# Notebook: a minibinder against a helix-turn-helix protein

The target is a DNA-binding helix-turn-helix protein from Christensenella; the sequence shown may be one domain of it.

Target sequence: MDIDFIGDRISKLRSRKGVSQRDMSLSIGQSVGYINRIENKNALPSIPLLFYICDYLGVSLTDFFDTSIEEPALVSELHEETKSLNEQALRYMLGIAKELNKK

Starting binder sequence: SEEEEEEDEELAEEKAERLMELAAPYLKNSSQARRLRKLFEEYILLLARQYRGLVEAGDEEAAEEAEEGIPPFDPEDPEERFEFLQRFKEILPQ

This is the structural model for those sequences.
Amino acid sequence: MDIDFIGDRISKLRSRKGVSQRDMSLSIGQSVGYINRIENKNALPSIPLLFYICDYLGVSLTDFFDTSIEEPALVSELHEETKSLNEQALRYMLGIAKELNKK
Amino acid sequence: SEEEEEEDEELAEEKAERLMELAAPYLKNSSQARRLRKLFEEYILLLARQYRGLVEAGDEEAAEEAEEGIPPFDPEDPEERFEFLQRFKEILPQ
């Protein structure tokens, strides 16, 4: 695990969510400069606070750290939307995903 | 140094094992447990390295703050332990 990963991962996910560093800091109950310090690699969140950050960003803890997942929040949202689909619908979605992954 | 890195690795393994003992009832299978233990070990190691770097730089206020972040909660405080585990359950995949 690269020490720079945490700040870079948070920066990408926050930007995708469309919120400022200041708004995010306040939303998780921290000082206004907190997210800025993390994204600039001047601090690391404690484990409890990391859980709160992941919840705010809409990702699981394991997906946050999985470098093979480029869009973990979107993947999580897709998972929630597909939970109640029947087998036929899921097979259709799977077929689309397989076609998009070709080449 | 190698001695300092070995100390940090041992600390990370110890703290991760403690977290996994508390989290075990909420895990779905052994594969999830192994992935999570590895993540905790690696992250706590990063926290320990940050702490050591701040101490070496002489930034006592930042070092004290970083050290407080290494333990996830006071294990002797049942309320902190309960709230940590409740949040843990909320952020697990499915």
């Amino acid at each position: 695990m690269d020490i720079d990963f945490i700040g870079d991962r948070i920066s990408k996910l926050r930007s995708r969510k469309g919120v400022s560093q200041r708004d995010m800091s306040l939303s998780i109950g921290q000082s206004v400069g907190y997210i800025n310090r993390i994204e600039n690699k001047n601090a690391l969140p404690s484990i409890p606070l990391l859980f709160y950050i992941c919840d705010y960003l809409g990702v699981s803890l394991t997906d946050f750290f999985d470098t093979s997942i480029e869009e973990p929040a979107l993947v999580s949202e897709l998972h929630e939307e597909t939970k109640s689909l029947n087998e036929q619908a899921l097979r259709y979605m799977l077929g689309i995903a397989k076609e998009l992954n070709k080449k | 140094s190698e001695e300092e890195e070995e100390e940090d690795e041992e600390l990370a393994e110890e703290k991760a094992e403690r977290l996994m003992e508390l989290a075990a009832p909420y895990l779905k299978n052994s594969s999830q447990a192994r992935r999570l233990r590895k993540l905790f070990e690696e992250y706590i190691l990063l926290l320990a390295r940050q702490y050591r770097g701040l101490v070496e730089a002489g930034d006592e206020e930042a070092a004290e703050e970083a050290e407080e972040g290494i333990p996830p909660f006071d294990p002797e405080d049942p309320e902190e332990r309960f709230e940590f585990l409740q949040r843990f359950k909320e952020i697990l995949p499915q």

All structures and binding outcomes in this notebook were computed, and none was measured in a laboratory.

## Ile91Val

Ile91Val, on the binder's fourth helix, was predicted to boost binding by a large margin. Ile91 had rested against the target's Phe51, Asp55 and Leu61, and its backbone had hydrogen-bonded with the backbone of the target's Leu61. Val91 kept all of this and also reached the target's Cys54. Valine is smaller but still greasy, so it may simply have fitted this spot better. Val91 was carried forward in the new incumbent.

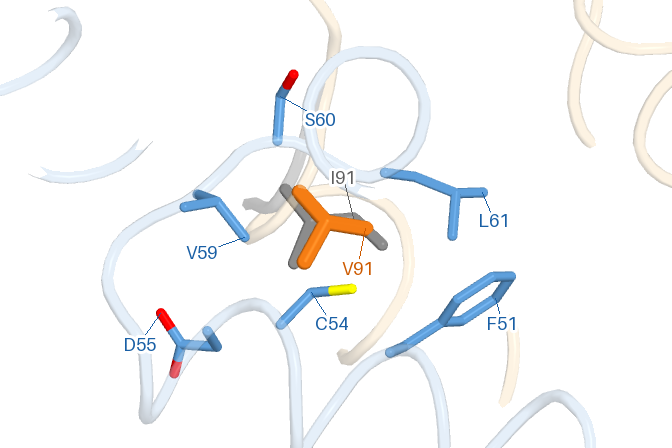
Ile91Val in close-up, with the old side chain gray, the new one orange and target residues including Phe51, Cys54, Asp55 and Leu61 blue. These views use one predicted model apiece and draw its polar contacts as dashes; a bond that most other predictions lack is treated as absent in the text.

## Leu46Met

Leu46Met, on the binder's second helix, left predicted binding about the same. Leu46 had touched the target's Met1, Ile3 and Leu44. Met46 held on to Met1 and Leu44, and exchanged Ile3 for the target's Asp2 and Ile6. One flexible, nonpolar side chain replaced another of similar size, which probably explains the small effect. Leu46 stayed in the incumbent.

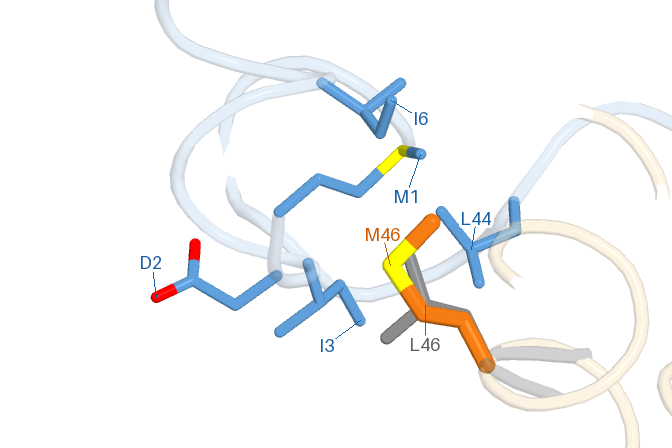
Leu46Met in close-up, with the target's Met1, Asp2, Ile3, Ile6 and Leu44.

## Arg87Leu

Predicted binding was weaker with Arg87Leu, a mutation on the binder's fourth helix. In the incumbent, Arg87 lay against the target's Phe51. Leu87 touched Phe51 as well as the target's Pro48 and Tyr52, so the mutated position itself gained contacts. Nearby, however, Val91 lost the target's Cys54 and Asp55, and Glu90 lost Asp55. Those losses may have outweighed the gain. Arg87 was retained.

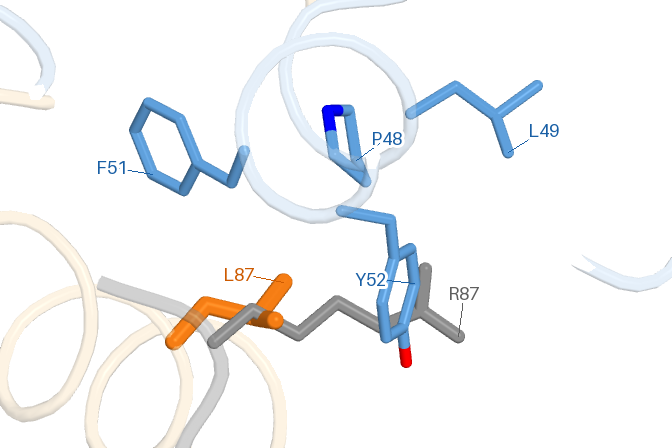
Arg87Leu in close-up, with the target's Pro48, Leu49, Phe51 and Tyr52.

## Glu65Asp with Phe88His

Glu65Asp, on the binder's third helix, was combined with Phe88His on the fourth, and predicted affinity was far lower. Glu65 had formed a salt bridge with the target's Arg37, while Phe88 had rested on the target's Phe51. The variant gave no dependable pose, so its new contacts could not be read. Aspartate keeps the charge on a shorter side chain, and histidine is more polar than phenylalanine. Either change could have hurt, and the pair does not say which did. The incumbent kept both original residues.

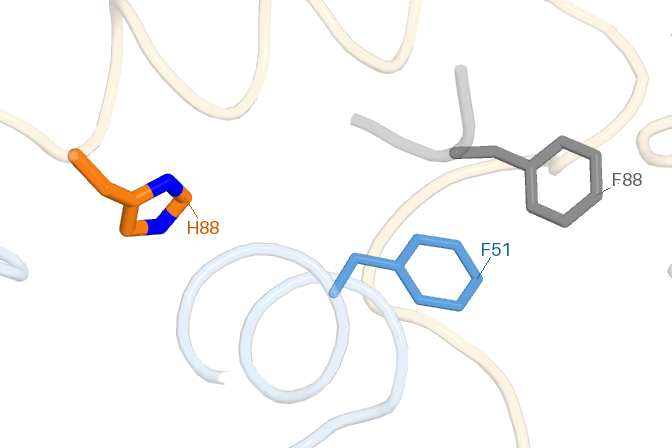
Phe88His laid onto the earlier design's pose, with the target's Phe51.

## Leu46Val with Leu47Val

These neighboring mutations on the binder's second helix were together predicted to diminish binding strongly. Leu46 had touched the target's Met1, Ile3 and Leu44; Val46 kept the first two and lost Leu44. Val47 still met Leu44, as Leu47 had. Away from the mutations, Glu90 lost its contact with the target's Asp55. Two shorter side chains may have filled this greasy area less well, though the modest contact changes hardly account for so large a drop. Both leucines remained in place.

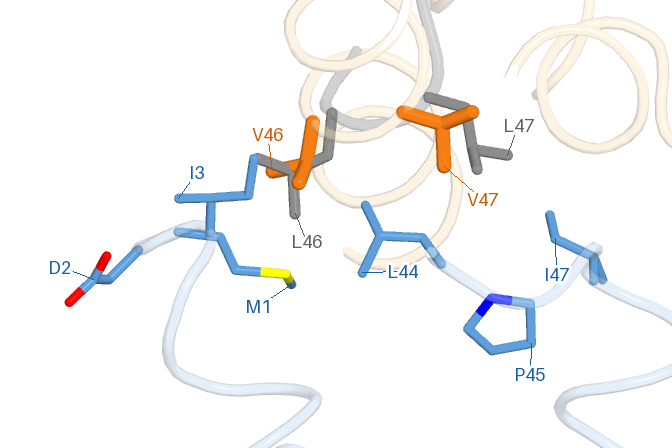
Leu46Val and Leu47Val in close-up, with the target's Met1, Asp2, Ile3, Leu44, Pro45 and Ile47.

## Leu19Met with Tyr43Trp

With Leu19Met on the binder's first helix and Tyr43Trp on its second, predicted binding was much weaker. Leu19 had made only marginal contact with the target's Ile47. Tyr43 was far more involved: it touched the target's Met1, Ile6, Pro45, Ile47, Leu50 and Phe65, and its side chain hydrogen-bonded to the backbone of Pro45. No reliable pose emerged for the variant. Tryptophan is aromatic too, but bulkier, and may not have fitted among so many neighbors. Because Leu19 changed as well, that remains a suspicion. Neither mutation was adopted.

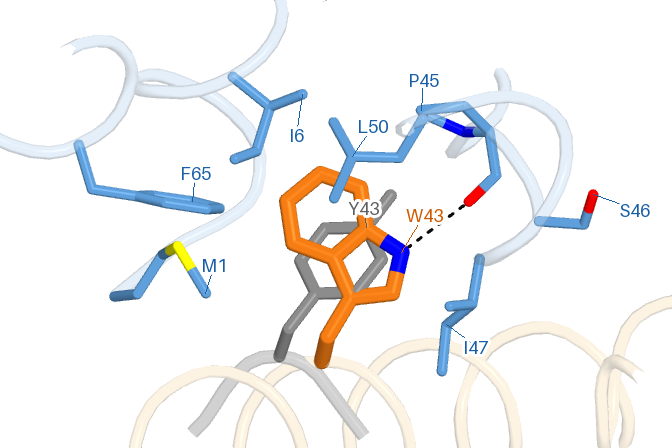
Tyr43Trp in close-up, with target residues including Met1, Ile6, Pro45, Ile47, Leu50 and Phe65.

## Phe88Ala

Phe88Ala, on the binder's fourth helix, was predicted to diminish binding. Phe88 had rested on the target's Phe51, and Ala88 still touched it, but with a much smaller side chain. Val91 also lost its side-chain contact with the target's Leu61. The likely cost was nonpolar surface buried against Phe51. Phe88 stayed.

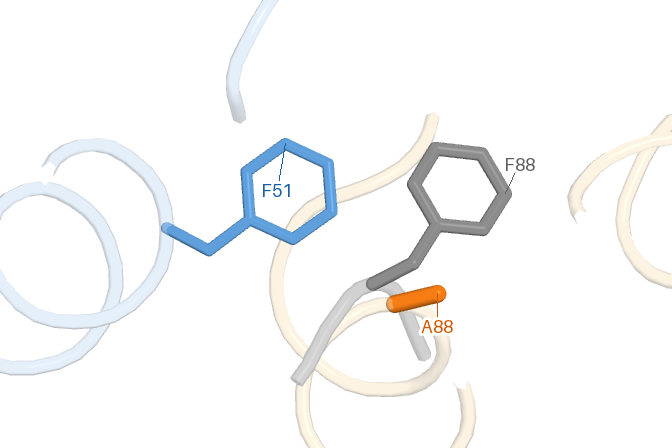
Phe88Ala in close-up, with the target's Phe51.

## Phe88Tyr

At the same position, Phe88Tyr made predicted binding far weaker. Tyrosine keeps the aromatic ring that had faced the target's Phe51 and adds a polar hydroxyl group. The model did not settle on a trustworthy pose, so the contacts cannot show what went wrong. One possibility is that the hydroxyl was poorly accommodated in a nonpolar setting. The incumbent was unchanged.

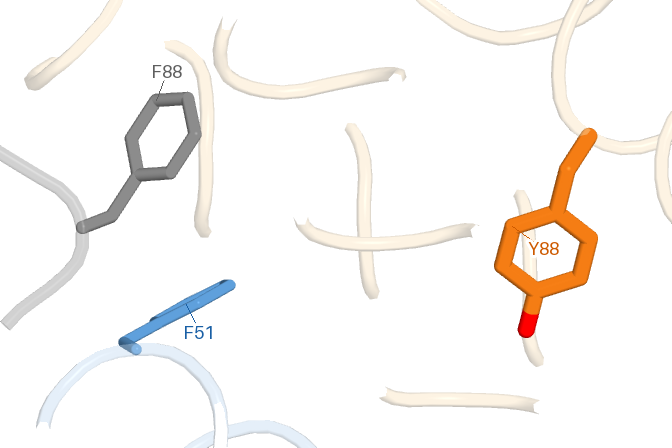
Phe88Tyr laid onto the earlier design's pose, with the target's Phe51.

## Glu42Val with Val91Tyr

Glu42Val on the binder's second helix and Val91Tyr on its fourth were tried together, and predicted affinity fell sharply. Glu42 had touched the target's Met1. Val91 had met the target's Phe51, Cys54, Asp55 and Leu61, alongside its backbone hydrogen bond with Leu61. The variant's pose was too uncertain to interpret. Tyrosine is much larger than valine and may have been too big for this site, but Glu42Val could have contributed. Glu42 and Val91 were both kept.

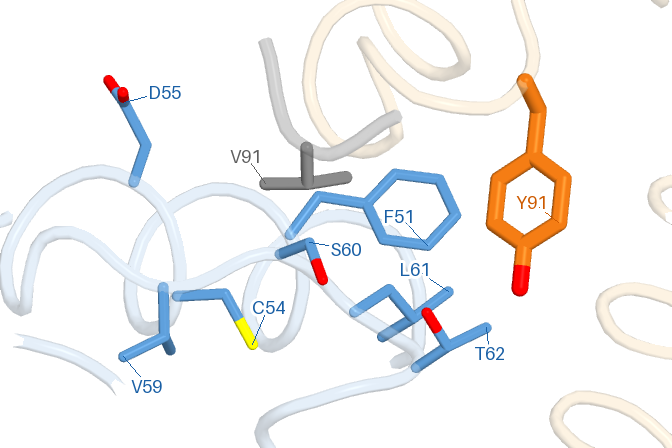
Val91Tyr laid onto the earlier design's pose, with target residues including Phe51, Cys54, Asp55 and Leu61.

## Leu46Arg

Leu46Arg, on the binder's second helix, was predicted to diminish binding by a wide margin. Leu46 had been in contact with the target's Met1, Ile3 and Leu44, all nonpolar. No confident placement was found for the variant. A long, positively charged side chain probably suited these neighbors badly, and here no second mutation shared the blame. Leu46 was kept.

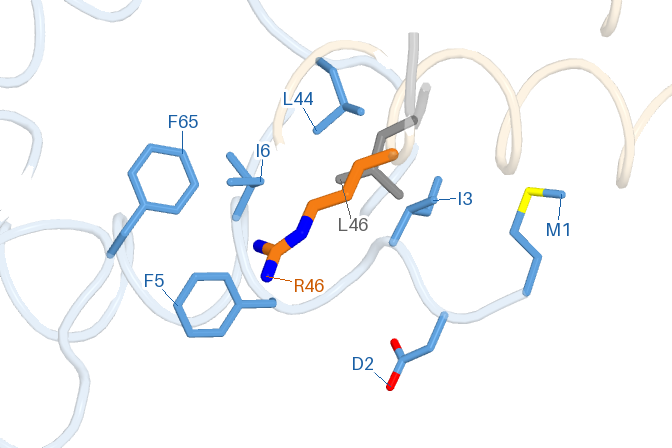
Leu46Arg in close-up, with target residues including Met1, Ile3, Ile6 and Leu44.

## Pro71Glu

Pro71Glu, in a loop of the binder, left predicted affinity essentially unchanged. Pro71 had only grazed the target's Ile47, and Glu71 made no steady contact with the target. Contacts shifted elsewhere: Phe40 gained the target's Leu61, Pro72 gained Pro48 and Phe84 gained Ile47, while Leu46 lost Met1 and Ile3, and Glu90 lost Asp55. The position seems to have contributed little. Pro71 remained.

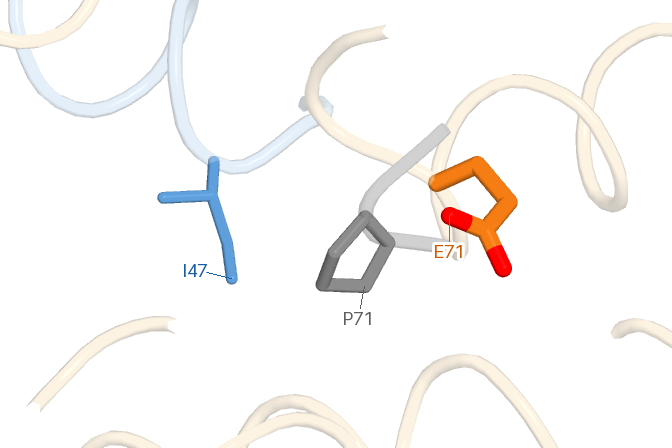
Pro71Glu in close-up, with the target's Ile47.

## Gln50Leu with Glu65Asp

Gln50Leu on the binder's second helix, joined with Glu65Asp on the third, gave much weaker predicted binding. Gln50 had touched the target's Leu44, and Glu65 had held its salt bridge with the target's Arg37. The variant's pose could not be trusted. The shorter aspartate may have failed to keep that salt bridge, but the pair cannot separate its effect from that of Gln50Leu. The incumbent retained Gln50 and Glu65.

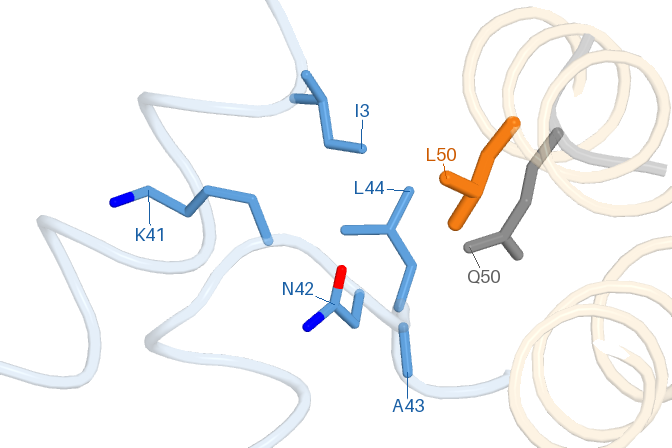
Gln50Leu in close-up, with the target's Ile3, Lys41, Asn42, Ala43 and Leu44.

## Tyr43Lys with Glu90Lys

Tyr43Lys on the binder's second helix and Glu90Lys on its fourth together were predicted to weaken binding greatly. Tyr43 had its broad set of largely nonpolar contacts and its hydrogen bond to the backbone of the target's Pro45. Glu90 sat beside the target's Asp55, a residue of like charge. No clear pose was obtained. Lysine at 90 could in principle have relieved that repulsion, whereas lysine at 43 gave up an aromatic ring; the latter is the likelier culprit, though unproven here. Neither lysine was carried forward.

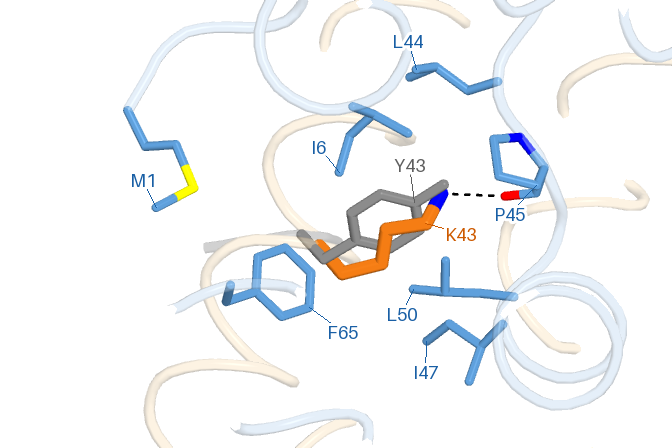
Tyr43Lys in close-up, with target residues including Met1, Ile6, Pro45, Ile47, Leu50 and Phe65.

## Gln50Arg

Gln50Arg, on the binder's second helix, was predicted to bind about as well as the incumbent. Gln50 had touched the target's Leu44. Arg50 kept that contact, added the target's Asn42, and hydrogen-bonded through its side chain to the backbone of Asn42. The extra contacts brought no clear predicted gain, and they do not explain why. Gln50 stayed.

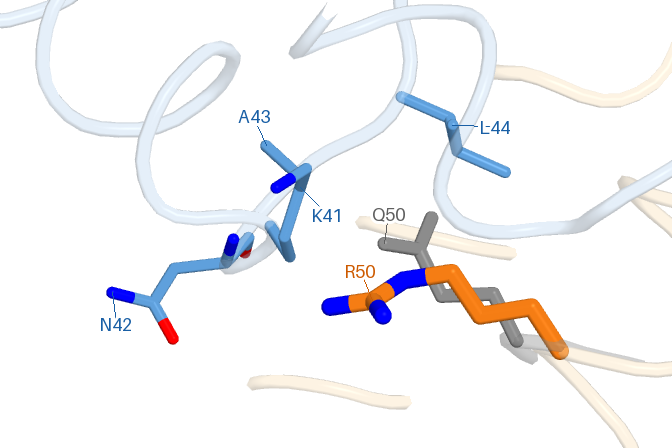
Gln50Arg in close-up, with the target's Lys41, Asn42, Ala43 and Leu44.

## Tyr43Asn

Tyr43Asn, a lone mutation on the binder's second helix, made predicted affinity far lower. Tyr43 had touched six target residues, Met1, Ile6, Pro45, Ile47, Leu50 and Phe65, and hydrogen-bonded to the backbone of Pro45. The variant had no dependable pose. Asparagine is small, polar and not aromatic, so it probably could not replace that broad contact. Tyr43 was retained.

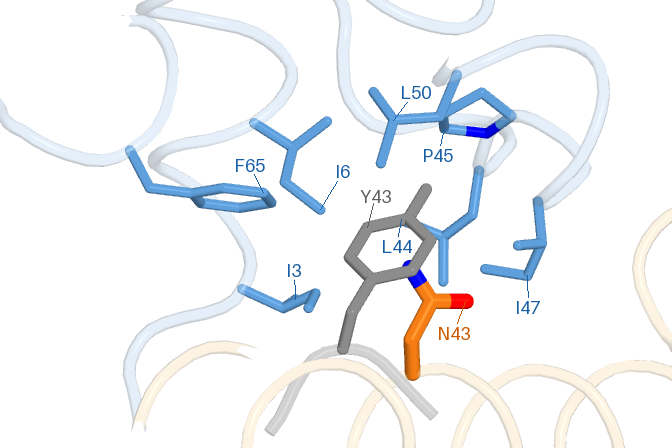
Tyr43Asn in close-up, with target residues including Ile6, Pro45, Ile47, Leu50 and Phe65.

## Leu39Ile with Glu90Arg

Predicted binding was stronger when Leu39Ile on the binder's second helix was paired with Glu90Arg on its fourth. Ile39 kept the target's Thr62 and Phe65 but lost Leu61, which Leu36 and Phe40 now touched. Glu90 had sat near the like-charged Asp55 of the target; Arg90 formed a salt bridge with it. Arg35 also gained a salt bridge with the target's Asp66. Replacing repulsion with attraction at Asp55 plausibly helped, but Leu39Ile was never tested apart from it. Both mutations joined Val91 in the new incumbent.

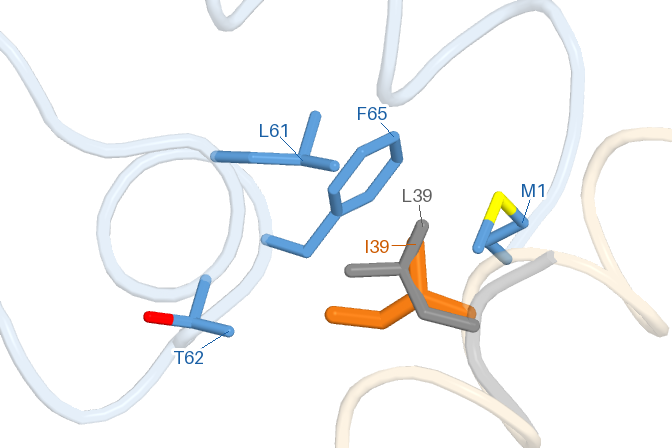
Leu39Ile in close-up, with the target's Met1, Leu61, Thr62 and Phe65.

## Ala66Gln with Arg87Gly

Ala66Gln on the binder's third helix, together with Arg87Gly on the fourth, produced no meaningful change in predicted binding. Ala66 had made no steady contact with the target; Gln66 touched the target's Leu44, and its side chain hydrogen-bonded to the Leu44 backbone. Arg87 had rested on the target's Pro48, Phe51 and Tyr52, while Gly87 only skimmed the last two. The gain and loss may have offset each other, though the pair alone cannot show it. The incumbent stood.

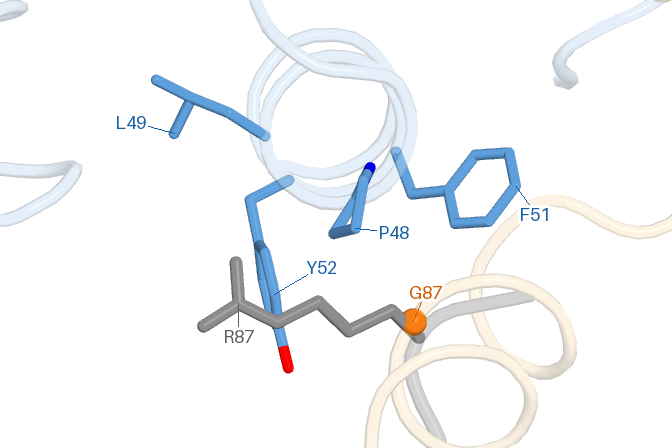
Arg87Gly in close-up, with the target's Pro48, Leu49, Phe51 and Tyr52.

## Gln50Leu with Leu54His

Gln50Leu and Leu54His, both on the binder's second helix, left predicted affinity about level. Leu50 kept the target's Leu44 and added Ile3 and Ala43. His54, where leucine had made no steady contact, hydrogen-bonded through its side chain to the backbone of the target's Asn42. Leu46, meanwhile, exchanged the target's Leu44 for Met1. The added contacts had no evident payoff, and the model gives no clear reason. Neither mutation was kept.

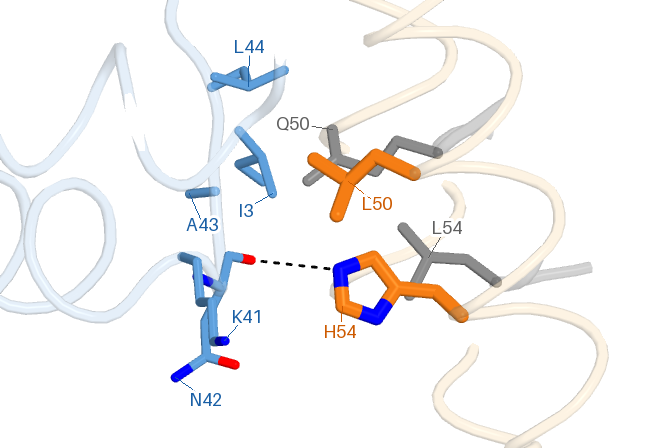
Gln50Leu and Leu54His in close-up, with the target's Ile3, Lys41, Asn42, Ala43 and Leu44.

## Arg87Gly

Arg87Gly alone, on the binder's fourth helix, also scarcely altered predicted binding. Arg87's contacts with the target's Pro48, Phe51 and Tyr52 shrank to a light touch on Phe51 and Tyr52. Elsewhere, Leu46 gained the target's Met1 and Val91 gained Ser60. The arginine side chain therefore seems to have added little overall. Arg87 remained in the incumbent.

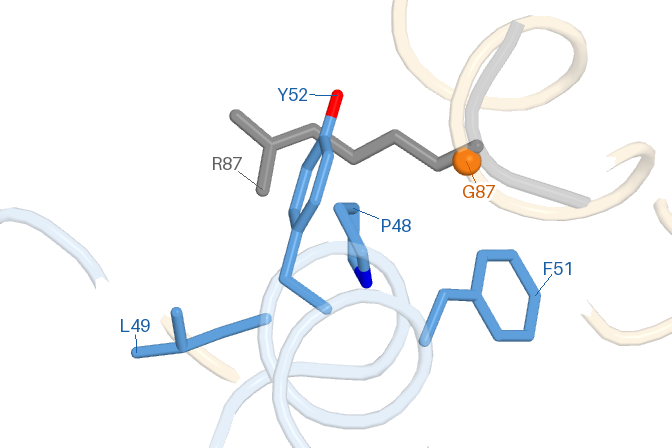
Arg87Gly, tried alone, in close-up with the target's Pro48, Leu49, Phe51 and Tyr52.

## The best design

The overall best was the incumbent carrying Ile91Val, Leu39Ile and Glu90Arg, with predicted binding far stronger than the starting design's.

Final binder sequence: SEEEEEEDEELAEEKAERLMELAAPYLKNSSQARRLRKIFEEYILLLARQYRGLVEAGDEEAAEEAEEGIPPFDPEDPEERFEFLQRFKRVLPQ

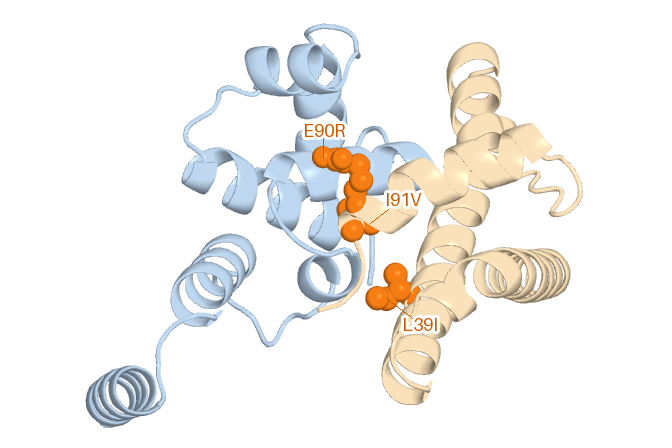
The whole final complex, with the target pale blue, the binder pale orange and the side chains that differ from the start shown as orange spheres.

## What this target wants from a binder

The predictions favor a nonpolar interface carried by the binder's second and fourth helices, with charge placed at its edges. Position 43 is central: tyrosine meets a largely greasy group of target residues and hydrogen-bonds to the Pro45 backbone. Asparagine alone was strongly disfavored there, and tryptophan and lysine each appeared in a losing pair.

Position 46 wants a flexible nonpolar side chain. Leucine and methionine were about equal, arginine was strongly disfavored, and valine did badly alongside Leu47Val. Position 88 wants phenylalanine against the target's Phe51: alanine was worse and tyrosine much worse, while histidine was tested only in a pair. At position 91, valine was favored over isoleucine, and tyrosine did poorly alongside Glu42Val.

Near the target's Asp55, arginine at position 90 is a reasonable choice over glutamate, although its gain came with Leu39Ile and Glu90Lys failed alongside Tyr43Lys. Glu65, which pairs with the target's Arg37, is best left alone, since aspartate occurred in two losing pairs but was never isolated.

Other positions look more forgiving. Position 87 accepted glycine but not leucine, position 50 accepted arginine, and position 71 accepted glutamate. The predictions favor protecting the nonpolar core first, then matching charge at the rim, and not counting on added contacts alone to improve binding.